Interviewer: The target is ribosome maturation factor RimM from Methylobacillus flagellatus: MQIVSELVIMGRIVAPYGVYGWVKVQPATEYVDSLFDYGRWMLGRGDPKQPEQWQSCEVEKAKVHNDLLLVKLQGIDDRDQAFSCKGMYVAVYRDELPEPEEGEYYWSDLIGLQVRNQQEVDFGQVVDVFATGANDVLVVKGDRERLVPFIGQVVLEVDTDGKTMLVDWDPEF

The starting minibinder is: HLSKEEKALIEELREIAKKIDGLSIEEQRKNLAIMRDDLWTLQKQGVDSEEYREMRRKFAEAMEKYRERRRQ

Predicted complex (target, then binder):
Amino acid sequence: MQIVSELVIMGRIVAPYGVYGWVKVQPATEYVDSLFDYGRWMLGRGDPKQPEQWQSCEVEKAKVHNDLLLVKLQGIDDRDQAFSCKGMYVAVYRDELPEPEEGEYYWSDLIGLQVRNQQEVDFGQVVDVFATGANDVLVVKGDRERLVPFIGQVVLEVDTDGKTMLVDWDPEF
Amino acid sequence: HLSKEEKALIEELREIAKKIDGLSIEEQRKNLAIMRDDLWTLQKQGVDSEEYREMRRKFAEAMEKYRERRRQ
Repeated sequence: MQIVSELVIMGRIVAPYGVYGWVKVQPATEYVDSLFDYGRWMLGRGDPKQPEQWQSCEVEKAKVHNDLLLVKLQGIDDRDQAFSCKGMYVAVYRDELPEPEEGEYYWSDLIGLQVRNQQEVDFGQVVDVFATGANDVLVVKGDRERLVPFIGQVVLEVDTDGKTMLVDWDPEF
Repeated sequence: HLSKEEKALIEELREIAKKIDGLSIEEQRKNLAIMRDDLWTLQKQGVDSEEYREMRRKFAEAMEKYRERRRQ
């Protein structure tokens, strides 16, 4: 793991809209309303693990349309330009987000934590987090990749300052 | 022998195992998490049947295919 800018994925550009450069953005589930609060987005393709490939882009206008956002980005002025943005993720820096409530964590704050169970088995580091509808799931990579549910029965302690996490979890999963 | 609830978990595991190779990477992750939860539940209940061991093997295979796909 390397130290990178703490970008938080908030959505993805899924299609052009119209012929004057607008795009359709599918917001990540928990950020549907909050993307409107940011006048400048970071855009990047594919895997968000390479933040140096992300570009800053100013948001000129945005509005909700059905379950998507319609967005006009500075410098994207026709359908061909809008189409070239298809598949890009939309992100903001972590320090632009409000502080989480107690007991809550942004996914970016969990990345990089060293995970150990109560028997001192080292599962490796959290490298990704995703949602399933029921709970968030930690992707923990050590000698192999494990999917660890981020729920109170399993995750016993989180120490973001010490960069450690204690879990009650079977190493064979 | 398996309870009614335990048989239902095994059936869900079988259904996921049939479809998982054809899913997108994101759908695979979600379905693998479901399989893991079902297996964890069965394990906590002390289930150690041939059906459980078969599903454990299918989960391990699916997980490995998913890991390889992630590397591409």

All structures and binding effects here come from computation, not measurement.

What does the binder edit p.Asp37Leu do?

Designer: Asp37, in helix 2, has no lasting contact with the target. The mutant ranks far higher and becomes the best design so far. Leu37 rests against target Pro149, so a nonpolar side chain probably suits this spot better than a charged one. Elsewhere, binder Lys44 gains a salt bridge to target Asp168, while binder Arg36 lets go of target Leu147 and Pro149.

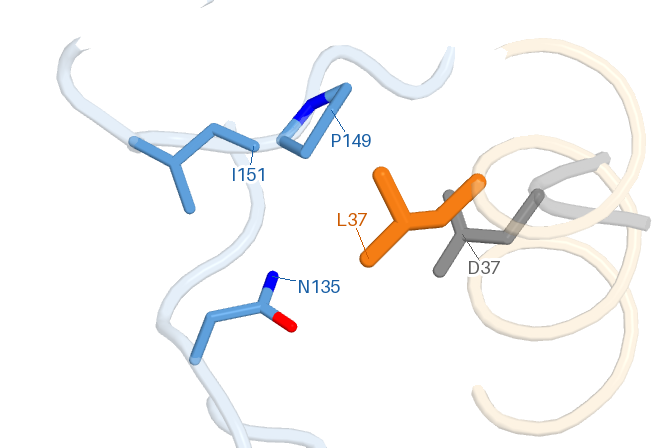
The edit p.Asp37Leu, with the old side chain gray, the new one orange, and target Asn135, Pro149 and Ile151 blue. Each close-up shows one of several predicted models, with close polar atoms joined by dashes; the discussion ignores those that don't recur across predictions.

Interviewer: What about adding p.Arg36Gly + p.Trp40Tyr + p.Phe59Tyr?

Designer: In helix 2, Arg36 touches target Trp169 and Phe173, and Trp40 touches target Gln153, Val154 and Trp169. Phe59, in helix 3, meets target Phe173. This mutant is predicted to bind much more tightly, so all three edits join the best design so far. Gly36 only grazes target Trp169, and Tyr59 keeps its partner. Tyr40 retains the packing and adds hydrogen bonds to target Asp168 and the Gln153 backbone. Those bonds or relief of crowding at position 36 could help, but this mutant cannot separate them.

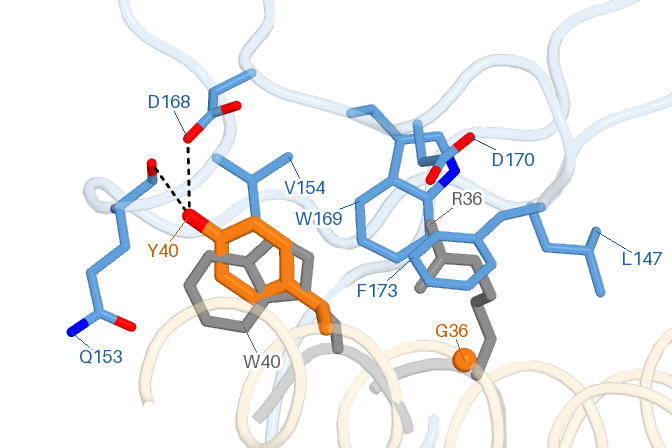
The edits p.Arg36Gly + p.Trp40Tyr, with target Gln153, Val154, Asp168, Trp169 and Phe173.

Interviewer: How does p.Tyr59Pro compare with that design?

Designer: Tyr59 lies against target Phe173. The mutant underperforms in silico and is dropped. Pro59 still reaches that ring, but binder Gln43 loses its hydrogen bond to target Asp170. Proline lacks a backbone amide hydrogen and probably disturbs helix 3.

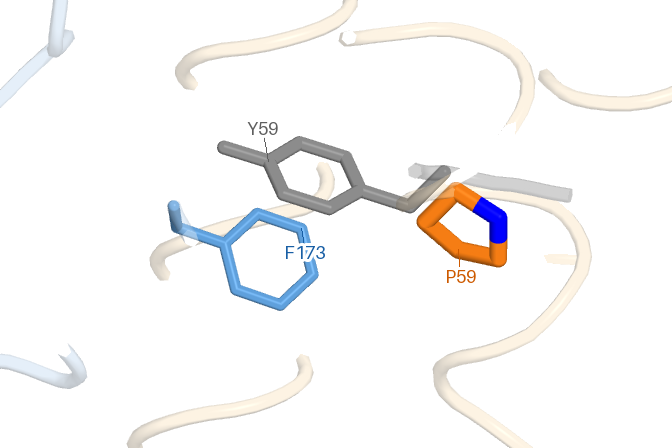
The edit p.Tyr59Pro beside target Phe173.

Interviewer: And p.Gln43Lys?

Designer: Gln43, in helix 2, hydrogen-bonds to target Asp170. The mutant ranks about the same, so glutamine stays. Lys43 forms a salt bridge with the same aspartate, apparently an even trade.

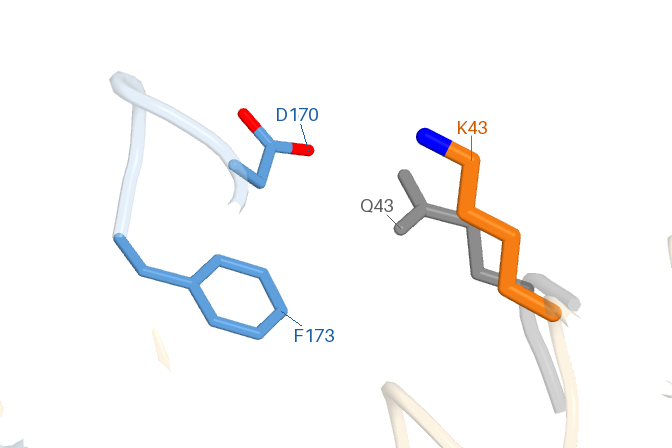
The edit p.Gln43Lys, with target Asp170 and Phe173.

Interviewer: What happens with p.Arg29Trp?

Designer: Arg29, in helix 2, forms a salt bridge with target Asp128 and leans on target Phe130. The edit is predicted to destabilize the complex greatly and is discarded. Trp29 keeps the ring contact without the salt bridge, the binder shifts, and its Lys30 moves from target Phe130 to Thr132. The broad, rigid indole may not fit where a flexible chain does.

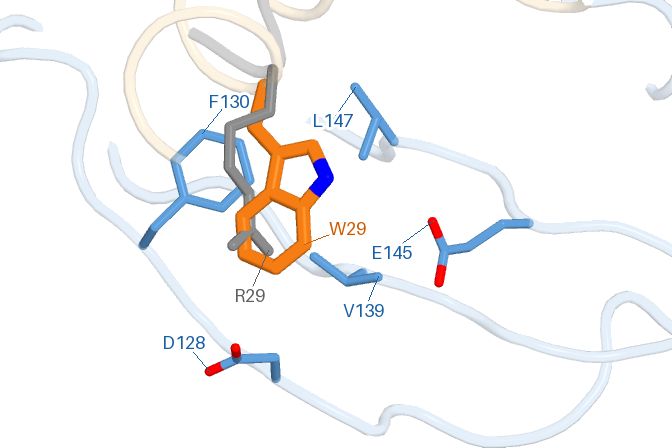
The edit p.Arg29Trp, with target Asp128, Phe130 and Leu147.

Interviewer: And tryptophan in helix 3, with p.Arg67Trp?

Designer: Arg67 lies along target Arg144, despite their like charges, and Glu145. It also hydrogen-bonds to the target backbone at Glu145 and Phe173. The mutant is less likely to bind, by the model, so arginine stays. Trp67 touches only target Glu145. A bulky ring seems a poor substitute for a slender side chain that can bond to the target backbone.

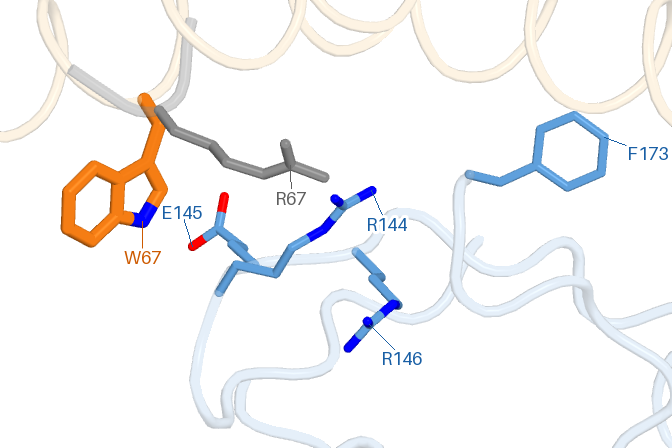
The edit p.Arg67Trp, with target Arg144, Glu145, Arg146 and Phe173.

Interviewer: What comes of p.Lys30Met + p.Gly36Tyr + p.Arg70Glu?

Designer: In helix 2, Lys30 touches target Phe130 and Gly36 grazes target Trp169. In helix 3, Arg70 forms a salt bridge with target Glu145. The mutant ranks far lower and is dropped. It cannot be placed reliably on the target, so there are no contacts to interpret. Crowding at position 36 or charge repulsion at 70 is plausible, but neither is isolated.

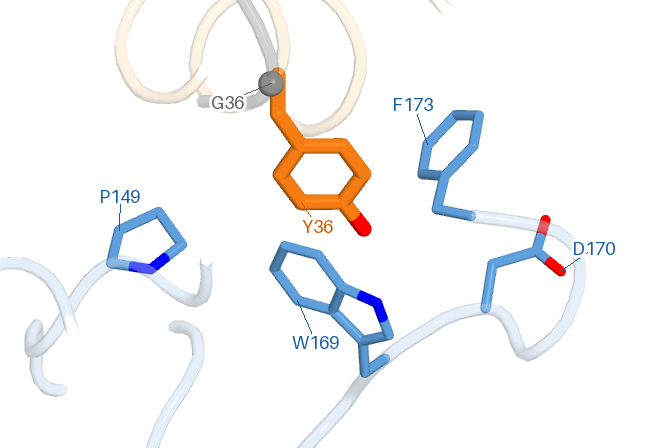
The edit p.Gly36Tyr, with target Pro149, Trp169, Asp170 and Phe173.

Interviewer: What about p.Tyr66Phe?

Designer: Tyr66, in helix 3, hydrogen-bonds to target Glu145. The mutant is predicted to bind more weakly, so tyrosine remains. Without the hydroxyl, Phe66 hardly reaches the glutamate. A wholly nonpolar ring may be a poor neighbor for that charge.

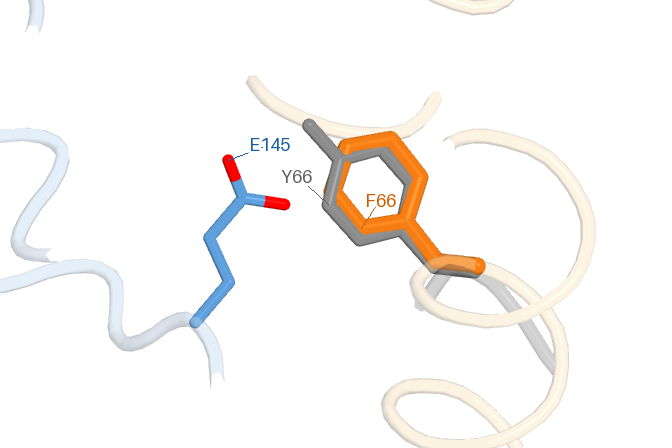
The edit p.Tyr66Phe beside target Glu145.

Interviewer: How does p.Arg29Leu + p.Glu64Lys + p.Arg67Glu fare?

Designer: Arg29 contacts target Asp128 and Phe130, and Arg67 contacts target Arg144, Glu145 and Phe173. Glu64, in helix 3, has no regular target partner. The mutant performs about equally in silico and is not adopted. Leu29 nestles against target Phe130 and Leu147, while Lys64 stays unengaged. Glu67 still touches target Arg144 and bonds to the Glu145 backbone, despite that residue's like charge. Binder Tyr66 loses its hydrogen bond. Neither arginine seems essential, although gains and losses could be cancelling.

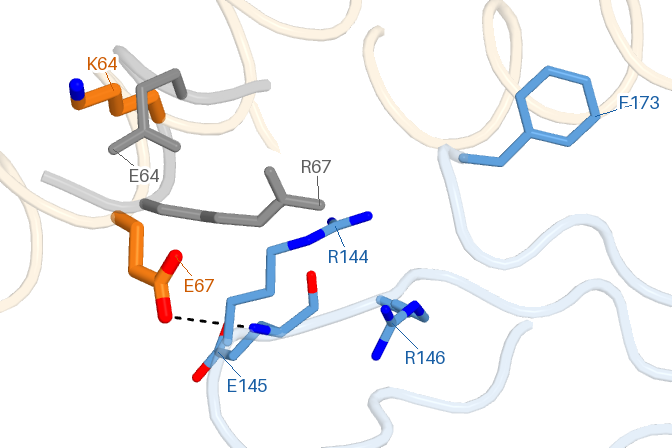
The edits p.Glu64Lys + p.Arg67Glu, with target Arg144, Glu145, Arg146 and Phe173.

Interviewer: And p.Ala33Ile + p.Gln43Asn + p.Tyr59Val?

Designer: Ala33, in helix 2, sits against target Phe130 and Val137. Gln43 bonds to target Asp170, and Tyr59 meets target Phe173. This combination ranks lower and is set aside. Ile33 touches target Val137 and Leu147, the shorter Asn43 loses its partner, and Val59 keeps its own. Binder Arg29 also loses its salt bridge. Added bulk at 33 or reduced reach at 43 or 59 could be responsible.

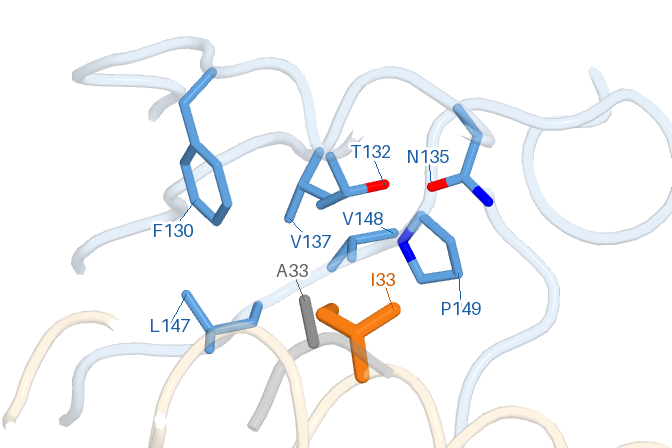
The edit p.Ala33Ile, with target Phe130, Val137 and Leu147.

Interviewer: What does p.Ala17Val + p.Tyr40Trp + p.Tyr59Phe do?

Designer: Ala17, in helix 1, makes no consistent target contact. Tyr40 engages target Gln153, Val154, Asp168 and Trp169, and Tyr59 touches target Phe173. Predicted binding is about unchanged, and the best design so far stands. Val17 remains off the interface, and Phe59 keeps the ring contact. Trp40 covers much the same patch as tyrosine and bonds to the backbone of target Asp168. Both original aromatics thus seem acceptable, which points indirectly to p.Arg36Gly as the source of the earlier gain.

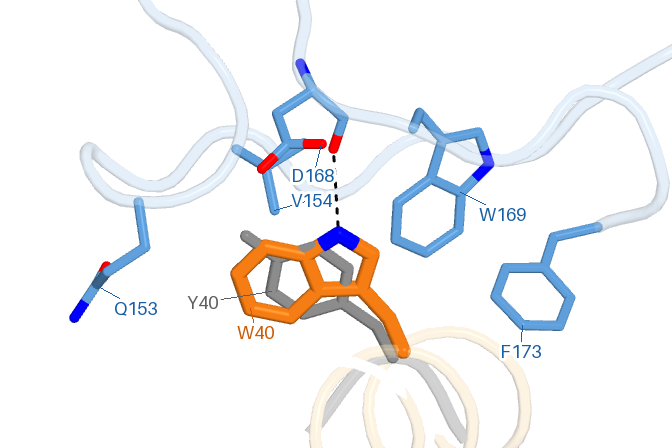
The edit p.Tyr40Trp, with target Gln153, Val154, Asp168, Trp169 and Phe173.

Interviewer: And p.Tyr59Phe alone?

Designer: Tyr59 rests on target Phe173. The mutant is about as likely to bind, by the model, and is not carried forward. Phe59 makes the same contact, suggesting the hydroxyl adds little. Binder Arg67 loses its bond to the backbone of target Phe173 at no evident cost.

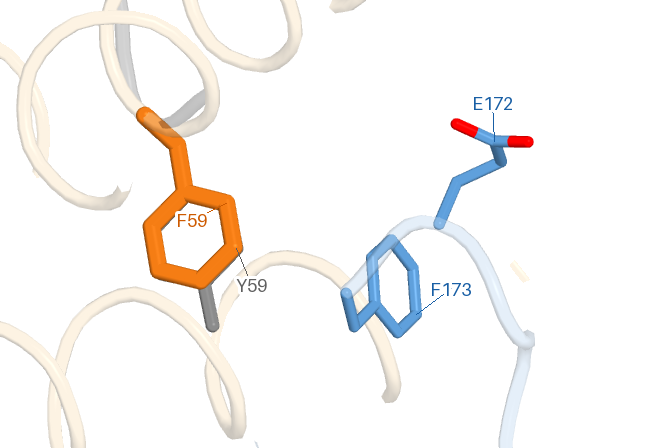
The edit p.Tyr59Phe, with target Glu172 and Phe173.

Interviewer: What happens with p.Arg56Ala?

Designer: Arg56, in helix 3, forms salt bridges with target Asp170 and Glu172 and touches target Phe173. The ranking hardly moves, and arginine is retained. Ala56 keeps none of those contacts, so they do not explain the result. Perhaps the salt bridges only just repay the cost of taking their charges out of water.

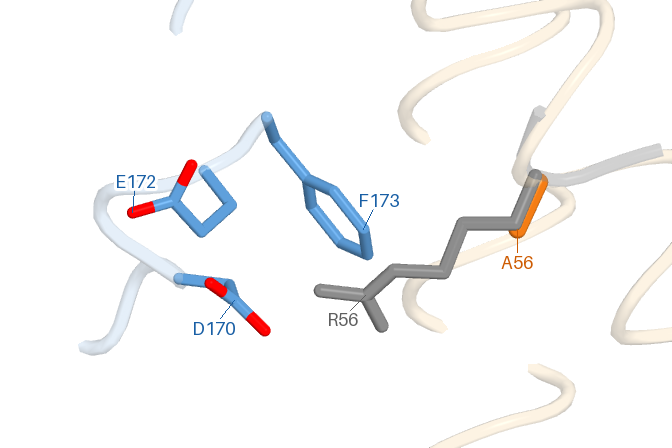
The edit p.Arg56Ala, with target Asp170, Glu172 and Phe173.

Interviewer: What about p.Leu39Glu + p.Arg56Tyr + p.Arg70Val?

Designer: Leu39, in helix 2, presses against target Phe173. Arg56 contacts target Asp170, Glu172 and Phe173, and Arg70 pairs with target Glu145. The mutant underperforms severely in silico and is discarded. No dependable bound arrangement emerges, so the cause is uncertain. A charge placed against the target's nonpolar ring could contribute, as could tyrosine's bulk or the loss of Arg70's salt bridge.

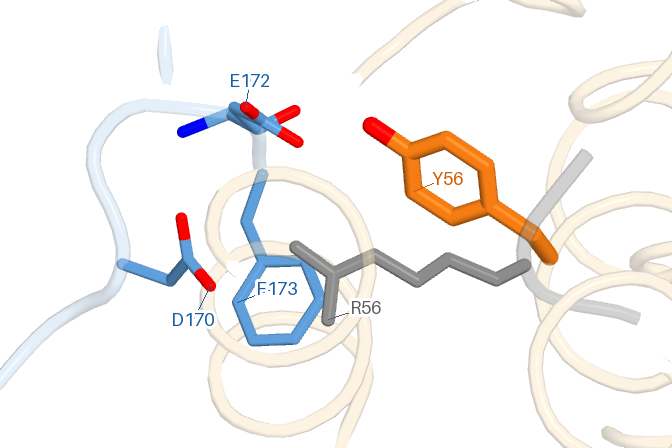
The edit p.Arg56Tyr, overlaid on the earlier design's pose, with target Asp170, Glu172 and Phe173.

Interviewer: How does p.Ala33Thr + p.Tyr40Arg + p.Arg56Met compare?

Designer: Ala33 touches target Phe130 and Val137, Tyr40 occupies the patch around target Val154 and Trp169, and Arg56 contacts target Asp170, Glu172 and Phe173. The mutant is predicted to bind far more weakly and is dropped. Thr33 meets target Val137 and Pro149, and Met56 keeps only target Phe173. Arg40 stays on the patch, bonds to the target backbone and forms a salt bridge with target Asp168. These contacts do not readily explain the drop. Since Arg56 seems dispensable, I suspect the lost ring at 40 or the branched side chain at 33.

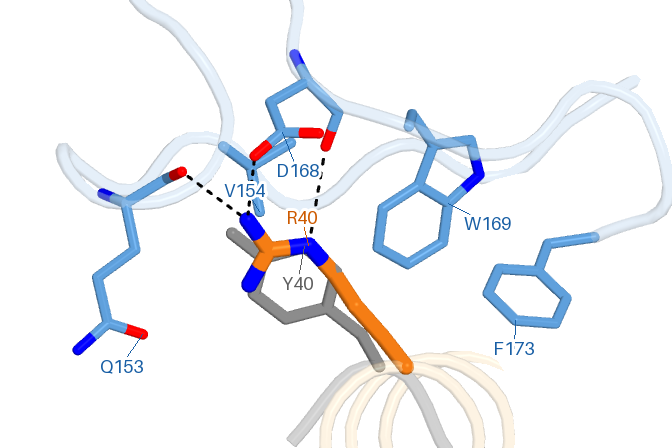
The edit p.Tyr40Arg, with target Gln153, Val154, Asp168, Trp169 and Phe173.

Interviewer: And p.Tyr66His?

Designer: Tyr66 donates a hydrogen bond to target Glu145. The mutant ranks roughly level, so tyrosine stays. His66 only brushes the glutamate, much as phenylalanine does. Since histidine is tolerated, polarity may matter more here than the bond itself.

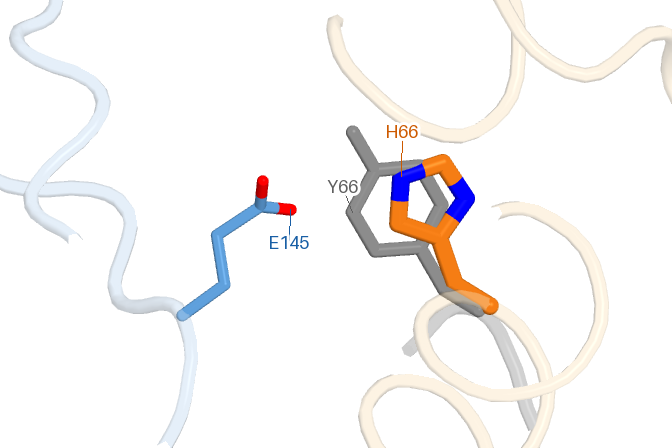
The edit p.Tyr66His beside target Glu145.

Interviewer: Which design is best overall?

Designer: The one carrying p.Arg36Gly + p.Asp37Leu + p.Trp40Tyr + p.Phe59Tyr. It ranks far higher than the start, and its interface is predicted with confidence.

Its sequence is: HLSKEEKALIEELREIAKKIDGLSIEEQRKNLAIMGLDLYTLQKQGVDSEEYREMRRKYAEAMEKYRERRRQ

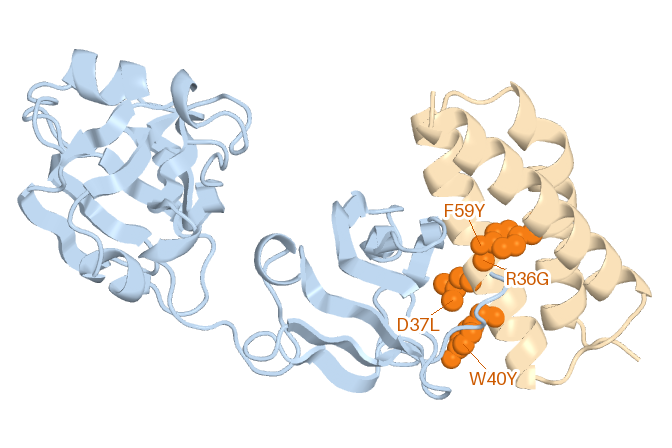
The whole final complex, with the target pale blue, the binder pale orange and the side chains that differ from the start as orange spheres.

Interviewer: What does this target want from a binder?

Designer: The predictions favor nonpolar contacts from helices 2 and 3, bordered by polar ones. The clearest preference is leucine over aspartate at binder position 37, against target Pro149 and Ile151. Combined edits suggest very small residues at 33 and 36, and tyrosine or tryptophan at 40, against target Val154 and Trp169. Binder Leu39 and either tyrosine or phenylalanine at 59 flank target Phe173, while binder Met63, never varied, covers target Leu147.

Near target Glu145, the predictions favor a polar ring at binder position 66 and a slender hydrogen-bonding side chain at 67. Binder Arg70 may matter too, though it changes only alongside other residues. Position 43 accepts glutamine or lysine, and 56 tolerates alanine.

The predictions disfavor tryptophan at binder positions 29 and 67, proline at 59 and phenylalanine at 66. With less certainty, because the edits come in groups, they also argue against bulk at 36 and charge at 39 or 40.